Target, acylphosphatase from Pseudomonadota: MVTRCFKITLGKVQGVFFRDSTKRKAADFDVLGSAINLANGSVEVIAQGSESGVNELLKWLQVGPEMAVVERVDEVAISDDLEFNDFTIG

Starting antibody Fv (heavy chain H: and light chain L:, each numbered sequentially): VH: EVQLVESGGGLVQPGGSLRLSCAASGFKKPIRVIHWVRQAPGKGLEWVARINLSEGETRYADSVKGRFTISADTSKNTAYLQMNSLRAEDTAVYYCAKFTVNINGGGQSVWGQGTLVTVSS VL: DIQMTQSPSSLSASVGDRVTITCRASQDLKLAGKYLLAWYQQKPGKAPKLLIYWASRLQSGVPSRFSGSGSGTDFTLTISSLQPEDFATYYCQQLLSEEHTFGQGTKVEIK

The two are predicted to dock like this:
């Protein structure tokens, strides 16, 4: 069980449904967490699950949904003390 | 109810060693992270160390690096703090704690009662 | 490491006074839509007691005269009408990084 945080820089943000798509993909990999739009236009994704499930989600995040242009995915260190019962969007 | 219970504190001479235990009980989910926090007499709270019980990853405050080792026995829901090369400034009440932020629920902060470590000649 | 600066270090107040204590973090504490900042009360010989989590949410069983506010890096604990049992030391704590650092503490003393 791992918890990782990613900052997603998008080239195209309008009409791509990035956070919704991330939630659906997270469900496919049994990953809990959140996807939240940040003020600077990036997306914060927190992924909590098995190492393999989180790695699969990370692979998908490099590309995103069909309409998205993902420019960069950065990992940010966060506390392991966070707990999630679901994958939420904000 | 959820509990953390420390044990192993006592009087020890400078340069000596002591091992603290933190036993967890009453939790519905396996504890993922246990922290040690200490408080010297008349002083504030100082974070000391933490261990991720599922991965074994550890972190330490600079003041204790190289001298203290945190470990765990997940089958017993117990964390340990091995303290070596003890100094007078390590004299404190040592708490173990769980700091939980459930994004879908509330915060939880569980502290043990504390165990006193006195390092004195 | 995230530095937590708490002020004042101590204060004297009378029963019934409104008390405010501030806490400043060296970086923004927002994550997952929450401010990862907690407030604790500690009385001599006792473990700290959680008062406020997520900067502003009152812990169950804590009197409503306690409230928390703030965002980003600046946070405040308020006691709206100080009671005799509120004379204690108060700490803020950040929970964003793995080294859950505390403010230096604020001792609230009877005048």
């Amino acid at each position: 069980m791992v918890t990782r945080c990613f900052k997603i820089t998008l080239g195209k943000v309008q009409g791509v449904f990035f956070r919704d798509s991330t939630k659906r993909k997270a469900a496919d990999f049994d990953v809990l967490g959140s996807a939240i739009n940040l003020a600077n236009g990036s997306v914060e994704v927190i992924a909590q699950g098995s190492e393999s499930g989180v790695n699969e989600l990370l692979k998908w995040l490099q590309v995103g949904p069909e309409m998205a242009v993902v420019e960069r995915v950065d990992e940010v260190a966060i506390s392991d003390d966070l707990e999630f019962n679901d994958f939420t969007i904000g | 109810e959820v509990q953390l219970v420390e044990s192993g504190g006592g009087l020890v001479q400078p340069g000596g060693s002591l091992r603290l235990s933190c036993a967890a009980s009453g939790f519905k989910k396996p504890i993922r992270v246990i922290h040690w926090v200490r408080q010297a007499p008349g002083k504030g709270l100082e974070w000391v160390a933490r261990i991720n019980l599922s991965e074994g990853e550890t972190r330490y405050a600079d003041s204790v690096k190289g001298r203290f080792t945190i470990s765990a026995d997940t089958s017993k829901n117990t964390a340990y703090l091995q303290m070596n090369s003890l100094r007078a400034e390590d004299t404190a009440v040592y708490y173990c704690a769980k700091f939980t932020v459930n994004i879908n629920g509330g915060g939880q902060s569980v502290w043990g009662q504390g165990t006193l470590v006195t390092v004195s000649s | 490491d995230i530095q937590m600066t708490q002020s004042p270090s101590s204060l004297s107040a009378s029963v019934g006074d409104r008390v405010t204590i501030t806490c400043r973090a060296s970086q923004d504490l927002k994550l997952a839509g929450k401010y990862l900042l907690a407030w604790y009360q500690q009385k001599p010989g006792k473990a700290p007691k959680l008062l406020i989590y997520w900067a502003s949410r009152l812990q169950s069983g804590v009197p409503s005269r306690f409230s928390g506010s703030g965002s980003g890096t600046d946070f405040t604990l308020t006691i709206s009408s100080l009671q005799p049992e509120d004379f204690a030391t108060y700490y803020c704590q950040q929970l964003l990084s793995e080294e859950h650092t505390f403010g230096q503490g604020t001792k609230v003393e009877i005048k």

All structures and binding changes were computed, and none was confirmed by measurement.

## Variant 1

The starting design, as the first template, received alanine in place of H:Val101 and phenylalanine in place of L:Leu36. The valine had packed against target Leu82, which the leucine only grazed. Predicted binding was reduced. H:Ala101 kept its backbone hydrogen bonds to target Asp81 and Glu83 but lost Leu82. L:Phe36 reached that leucine, apparently without compensating.

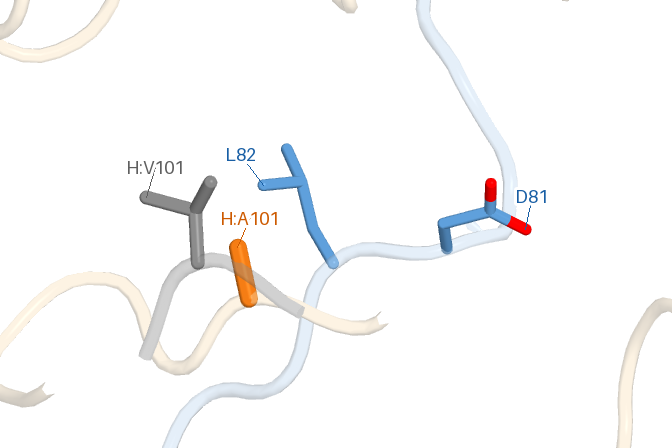
Alanine in place of H:Val101 near target Asp81 and Leu82, with the old side chain gray, the new orange and the target blue. Only one of the repeated predictions is pictured each time, with dashes for its possible hydrogen bonds; the text counts only contacts that most of the models share.

## Variant 2

This variant put glutamate in place of H:Arg32, leucine in place of H:Phe99, histidine in place of H:Ile103 and aspartate in place of L:Ser97. The arginine had hydrogen-bonded to target Thr3, Asp80 and Leu82, and the isoleucine had rested on Phe84. It was a far poorer predicted binder, with no reliable placement. The added acids may have been repelled by target Asp80, Asp81 and Glu83.

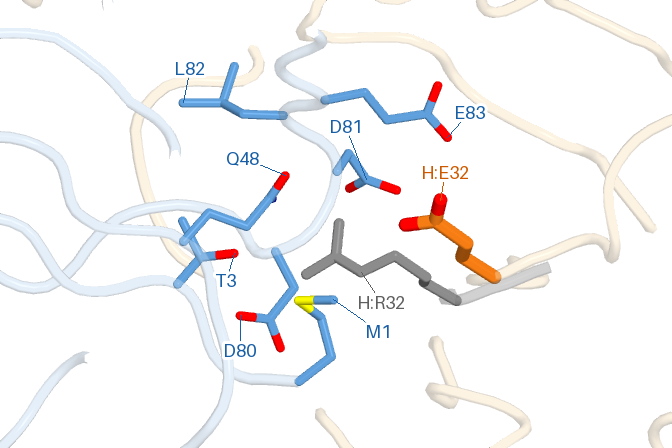
Glutamate in place of H:Arg32, overlaid on the template's pose near target Thr3, Asp80 and Leu82.

## Variant 3

Methionine went in place of both H:Val33 and L:Leu36, alanine in place of H:Ile103, and leucine in place of L:Ala32. The valine had touched target Asp80 and Asp81, the isoleucine Phe84, and the alanine's backbone Glu44. Predicted binding was essentially unchanged, so the template stayed. L:Leu32 reached target Ile36, Ile46, Leu82 and Phe84, while the salt bridge to Asp80 passed from H:Arg50 to H:Arg32. Gains and losses may have cancelled.

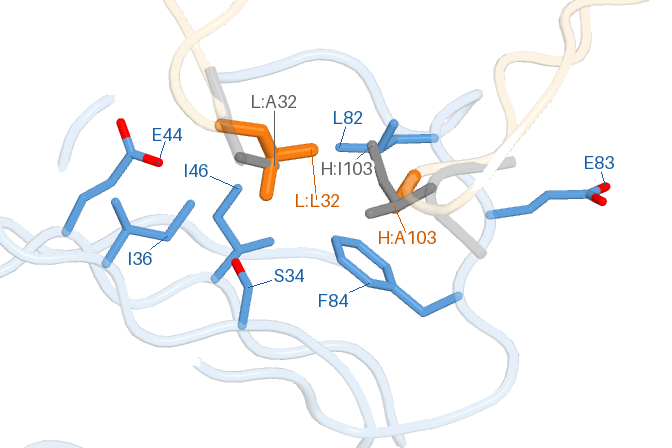
Leucine in place of L:Ala32 and alanine in place of H:Ile103, near target Ile36, Ile46 and Phe84.

## Variant 4

Threonine was tried in place of H:Phe99, which had brushed target Asp81, with tyrosine in place of H:Thr100, which had lain against Glu83. The pair was expected to reduce affinity. The tyrosine touched both target acids, and H:Lys29 gained a salt bridge to Glu83, so the contacts did not explain the decline.

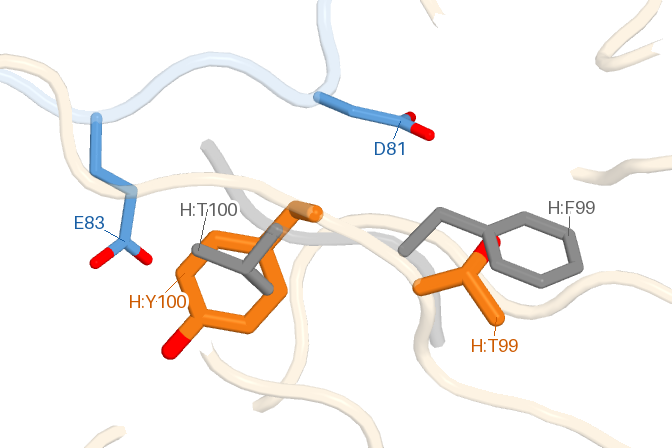
Tyrosine in place of H:Thr100 and threonine in place of H:Phe99, beside target Asp81 and Glu83.

## Variant 5

The mutations were glutamate in place of H:Arg32, glycine in place of H:Arg50, aspartate in place of L:Leu95 and valine in place of L:Leu96. Both arginines had engaged target Asp80, and the leucines had adjoined Ser79. By the model, this variant was much less likely to bind, and its pose was uncertain. Removing positive charges while adding negative ones probably mismatched the target's acidic loop.

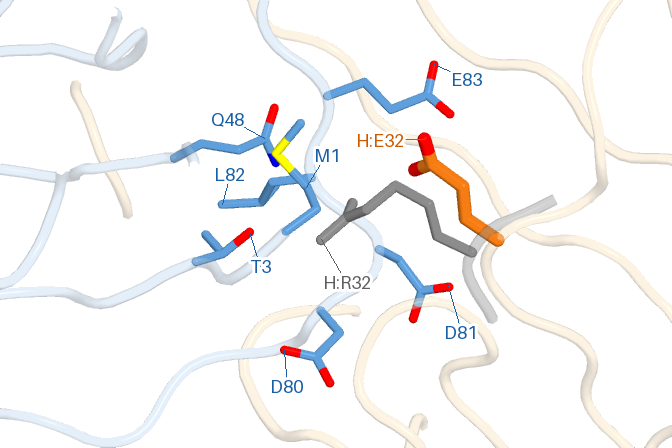
Glutamate in place of H:Arg32, superimposed on the template's pose by target Asp80, Asp81 and Glu83.

## Variant 6

This design carried histidine in place of H:Lys29, aspartate in place of H:Asn52, tryptophan in place of H:Glu55 and tyrosine in place of L:Leu31. The asparagine had hydrogen-bonded to target Asp80, and the leucine had nestled against Ile46 and Ile78. Predicted binding was greatly reduced, and no dependable structure emerged. A charged aspartate cannot donate asparagine's hydrogen bond, and the large rings may also have fitted poorly.

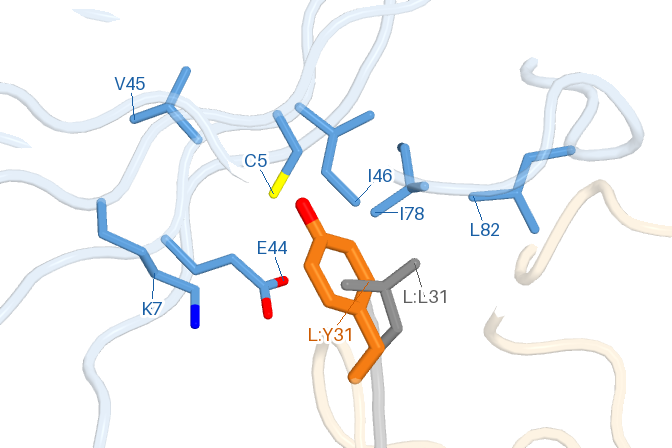
Tyrosine in place of L:Leu31, overlaid on the template's pose near target Ile46 and Ile78.

## Variant 7

Next came arginine in place of H:Lys29, aspartate in place of H:His35, isoleucine in place of L:Ala32 and valine in place of L:Leu96. The histidine had hydrogen-bonded to target Asp81, and the light-chain residues, through their backbones, to Glu44 and Ser79. The variant was predicted to bind far more weakly and could not be placed with confidence. An acid facing target Asp81 was a plausible cause.

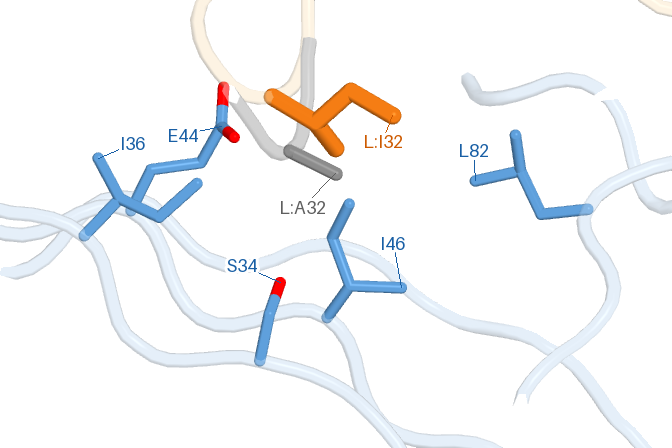
Isoleucine in place of L:Ala32, near target Ile36, Glu44 and Ile46.

## Variant 8

Leucine went in place of H:Val101, which had packed against target Leu82, and glutamine in place of H:Asn104, which had bonded to the backbone of Asn85 and Asp86. This was a better predicted binder and became the template. Those contacts persisted, except with Asp86, while L:Leu36 closed onto target Leu82 and H:Glu55 onto Val2. The longer side chains may have fitted more snugly, though their effects were not separated.

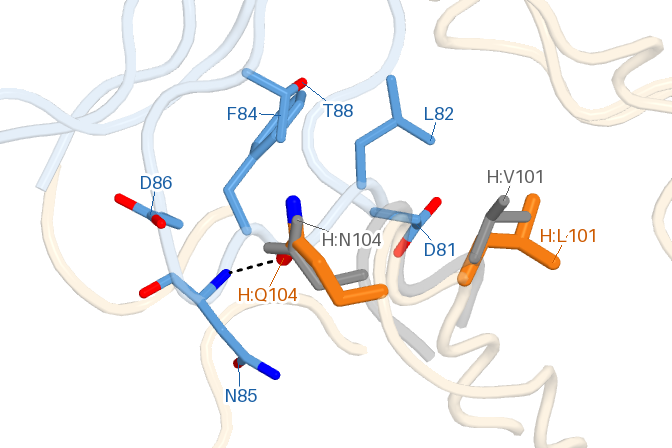
Glutamine in place of H:Asn104 and leucine in place of H:Val101, along target Leu82, Phe84 and Asn85.

## Variant 9

The new template received proline in place of H:Val33 and glutamine in place of L:Leu31. The valine had contacted target Asp80 and Asp81, and the leucine Glu44, Ile46 and Ile78. The variant was predicted to bind more weakly. Proline lost Asp81, while glutamine gave up Glu44 and Ile46 and bonded to the target backbone at Ala77 and Ser79. Those bonds may have been a poor trade for nonpolar packing.

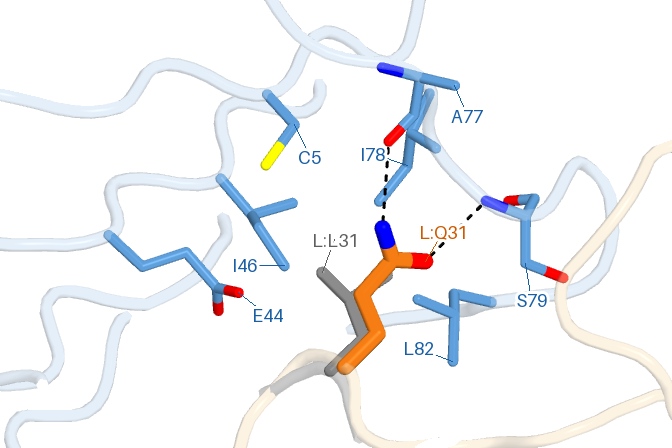
Glutamine in place of L:Leu31, among target Ile46, Ala77, Ile78 and Ser79.

## Variant 10

Tyrosine went in place of both H:Glu57 and L:Leu36, tryptophan in place of H:Phe99, and valine in place of H:Leu101. The glutamate had sat near the like charge of target Asp80, and both leucines had met Leu82. The result was a much poorer predicted binder without a trustworthy pose. Crowding by the larger rings was one possible reason.

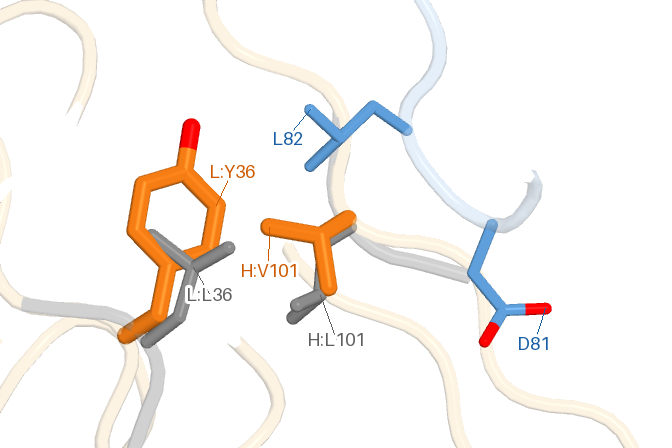
Valine in place of H:Leu101 and tyrosine in place of L:Leu36, beside target Asp81 and Leu82.

## Variant 11

This variant had methionine in place of H:Asn52, tryptophan in place of H:Ile103, valine in place of L:Gly33 and aspartate in place of L:Ser97. The asparagine had bonded to target Asp80 and the isoleucine had covered Phe84, while the others made only glancing contact. Predicted binding was reduced. Tryptophan added target Ile46 and Leu82, but methionine lost the Asp80 hydrogen bond. That loss, or the added acid, may have outweighed the packing.

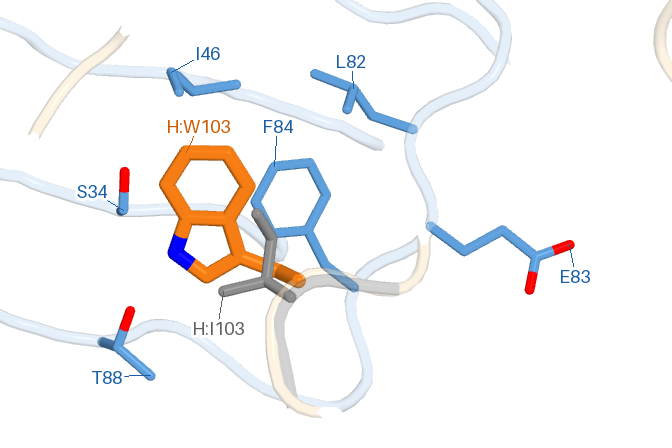
Tryptophan in place of H:Ile103, near target Ile46, Leu82 and Phe84.

## Variant 12

The mutations were methionine in place of H:Ile103, alanine in place of both H:Gly107 and L:Glu98, and arginine in place of L:Gly33. Only the isoleucine had made substantial contact, at target Glu83 and Phe84. The set was expected to enhance affinity and was carried forward as the template.

H:Met103 spanned target Leu82 and Phe84. L:Arg33 lay on Ile36 and bonded to the backbone of Asn37 and Gly90, though near the like charge of target Arg19. Flexible nonpolar packing and a less negative binder could both have helped.

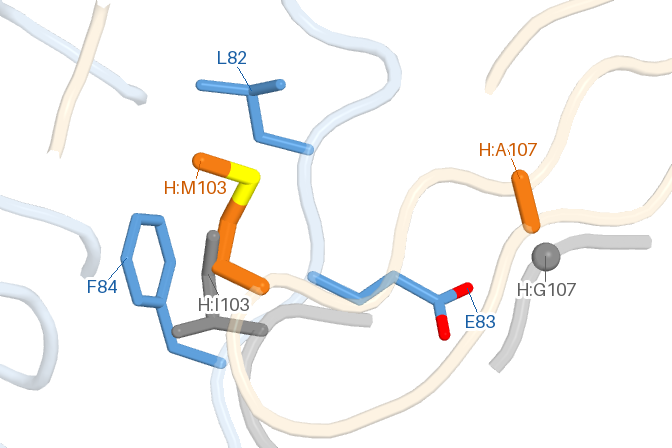
Methionine in place of H:Ile103 and alanine in place of H:Gly107, with target Leu82, Glu83 and Phe84.

## Variant 13

Leucine went in place of H:Arg32, which had touched target Met1 and bonded to the backbone of Asp80 and Leu82, and methionine in place of H:Glu55, which had touched Val2. Predicted binding was about the same, and the template was kept. Both new residues preserved the packing, but the hydrogen bonds disappeared, suggesting that they were dispensable.

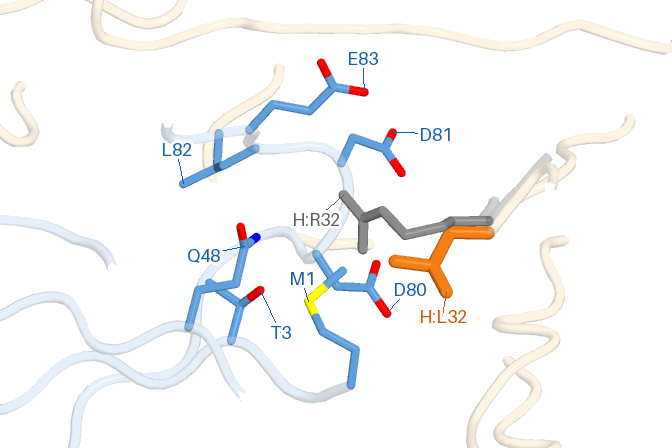
Leucine in place of H:Arg32, near target Met1, Asp80 and Leu82.

## Variant 14

Leucine in place of H:Arg32 was now combined with glutamate in place of H:Ser54 and aspartate in place of both L:Arg33 and L:Leu96. These had bonded to the target backbone, at Asp80, Met1, Asn37 and Ser79 respectively, among other contacts. The model made this variant far less likely to bind. Of these bonds, only the one to Met1 survived. Since H:Leu32 had been tolerated before, the new acids were the likelier cause.

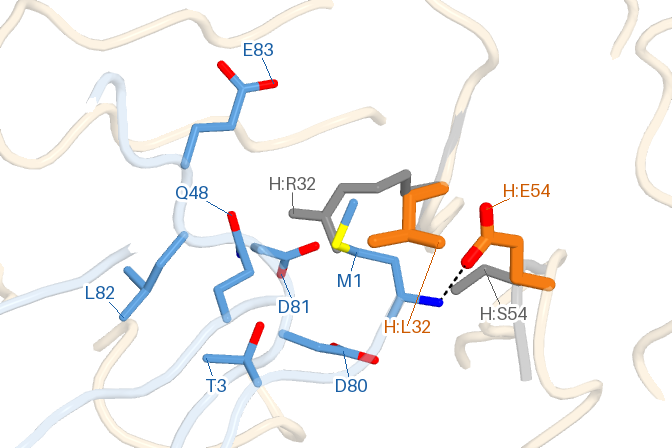
Leucine in place of H:Arg32 and glutamate in place of H:Ser54, near target Met1 and Asp80.

## Variant 15

Tyrosine was tried in place of both L:Leu31, which had rested on target Glu44, Ile46 and Ile78, and L:Ser97, which had skimmed Ile78 and Ser79. Predicted binding was sharply reduced. L:Tyr31 left Ile78 and reached Ser34, Ile36 and Phe84, while L:Tyr97 met Val76. L:Ala32 lost its bond to target Glu44, and H:Met103 lost Leu82, suggesting that the rings displaced useful contacts.

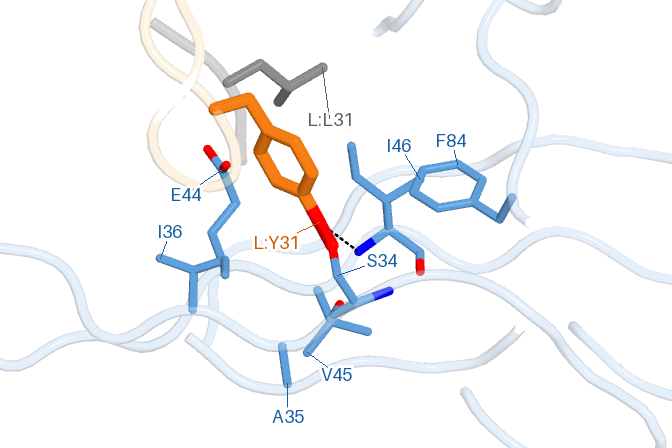
Tyrosine in place of L:Leu31, among target Ser34, Ile36, Ile46 and Phe84.

## Variant 16

This design put tyrosine in place of H:Arg32, leucine in place of H:Val33, valine in place of H:Phe99 and glutamine in place of H:Met103. The originals had lined the target loop from Asp80 to Phe84. It was predicted to bind much more weakly. Glutamine kept Phe84 but lost Leu82, tyrosine lacked the arginine's hydrogen bonds, and H:His35 no longer packed against Asp81. A looser fit along the loop seemed likely.

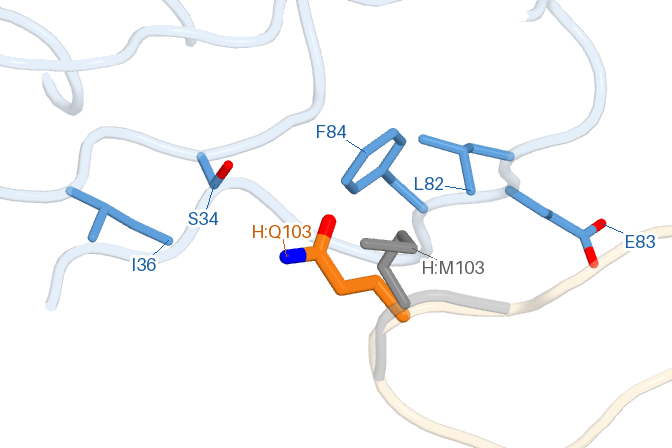
Glutamine in place of H:Met103, beside target Leu82, Glu83 and Phe84.

## Variant 17

Glutamine went in place of H:Leu101, which had contacted target Asp81 through Glu83, and proline in place of H:Gln104, which had touched Phe84, Asn85 and Thr88. Expected affinity hardly moved, and the template stood. H:Gln101 retained the backbone bonds and Leu82 packing, whereas proline made no lasting contact. The contacts around target Asn85 therefore appeared to matter little.

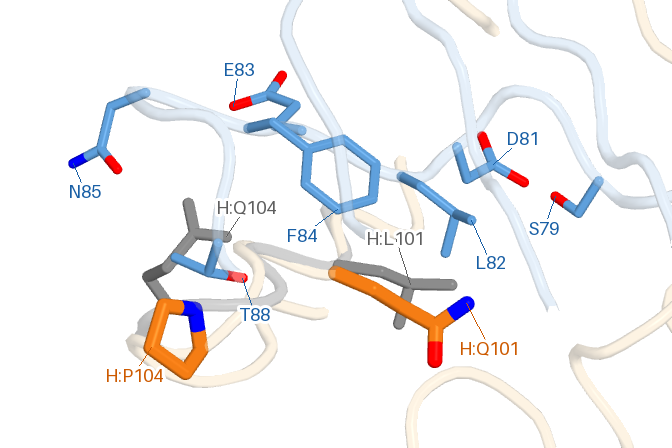
Glutamine in place of H:Leu101 and proline in place of H:Gln104, along target Asp81 through Asn85.

## Variant 18

Threonine was put in place of H:Glu55, which had touched target Val2, and glycine in place of L:Arg33, which had engaged Ile36, Asn37 and Gly90. Predicted binding was effectively unchanged, so neither mutation was adopted. Both new residues scarcely reached the target, which suggested that the arginine was not the main source of the gain in variant 12.

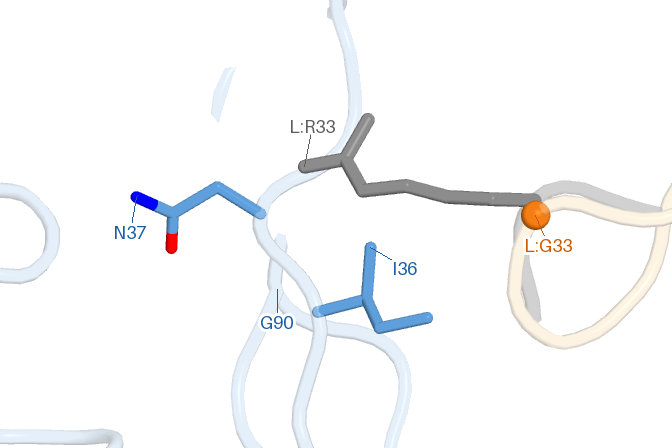
Glycine in place of L:Arg33, near target Ile36, Asn37 and Gly90.

## What the predictions favored

The best design overall was variant 12: VH: EVQLVESGGGLVQPGGSLRLSCAASGFKKPIRVIHWVRQAPGKGLEWVARINLSEGETRYADSVKGRFTISADTSKNTAYLQMNSLRAEDTAVYYCAKFTLNMQGGAQSVWGQGTLVTVSS VL: DIQMTQSPSSLSASVGDRVTITCRASQDLKLARKYLLAWYQQKPGKAPKLLIYWASRLQSGVPSRFSGSGSGTDFTLTISSLQPEDFATYYCQQLLSAEHTFGQGTKVEIK

It carried H:Leu101 and H:Gln104 from variant 8, plus H:Met103, H:Ala107, L:Arg33 and L:Ala98. It was a better predicted binder than the start, with a confidently modelled interface.

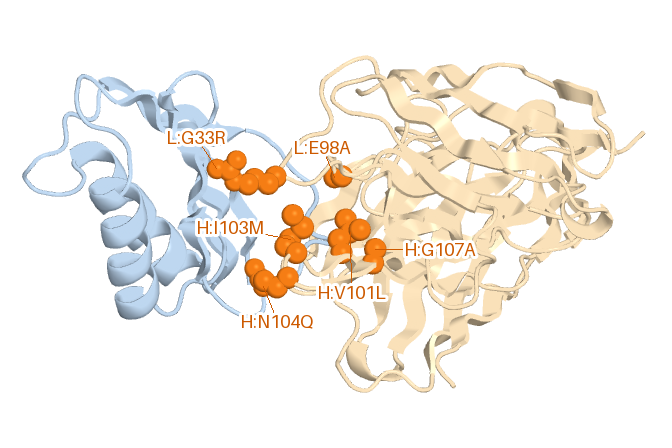
The final complex, with the target pale blue, the binder pale orange and the side chains that differ from the start as orange spheres.

The predictions favored a binder that followed the target loop from Ser79 to Phe84. Backbone hydrogen bonds from L:Leu96, H:Leu101 and H:Met103 held this loop, with flexible nonpolar side chains at the latter two positions covering target Leu82 and Phe84, although H:Gln101 was tolerated. Target Asp80 and Asp81 were best met by positive or hydrogen-donating groups, namely H:Arg50, H:Asn52, H:His35 and L:His100. Target Ile46 and Ile78 suited the aliphatic L:Leu31, and every variant replacing it fared worse. H:Arg32, H:Glu55, H:Gln104 and L:Arg33 accepted some uncharged replacements.

Because mutations always came in groups, these preferences remained inferences. The clearest things to avoid were added acids and new phenylalanine, tyrosine or tryptophan rings, since every variant with either was a poorer predicted binder, even when it gained contacts.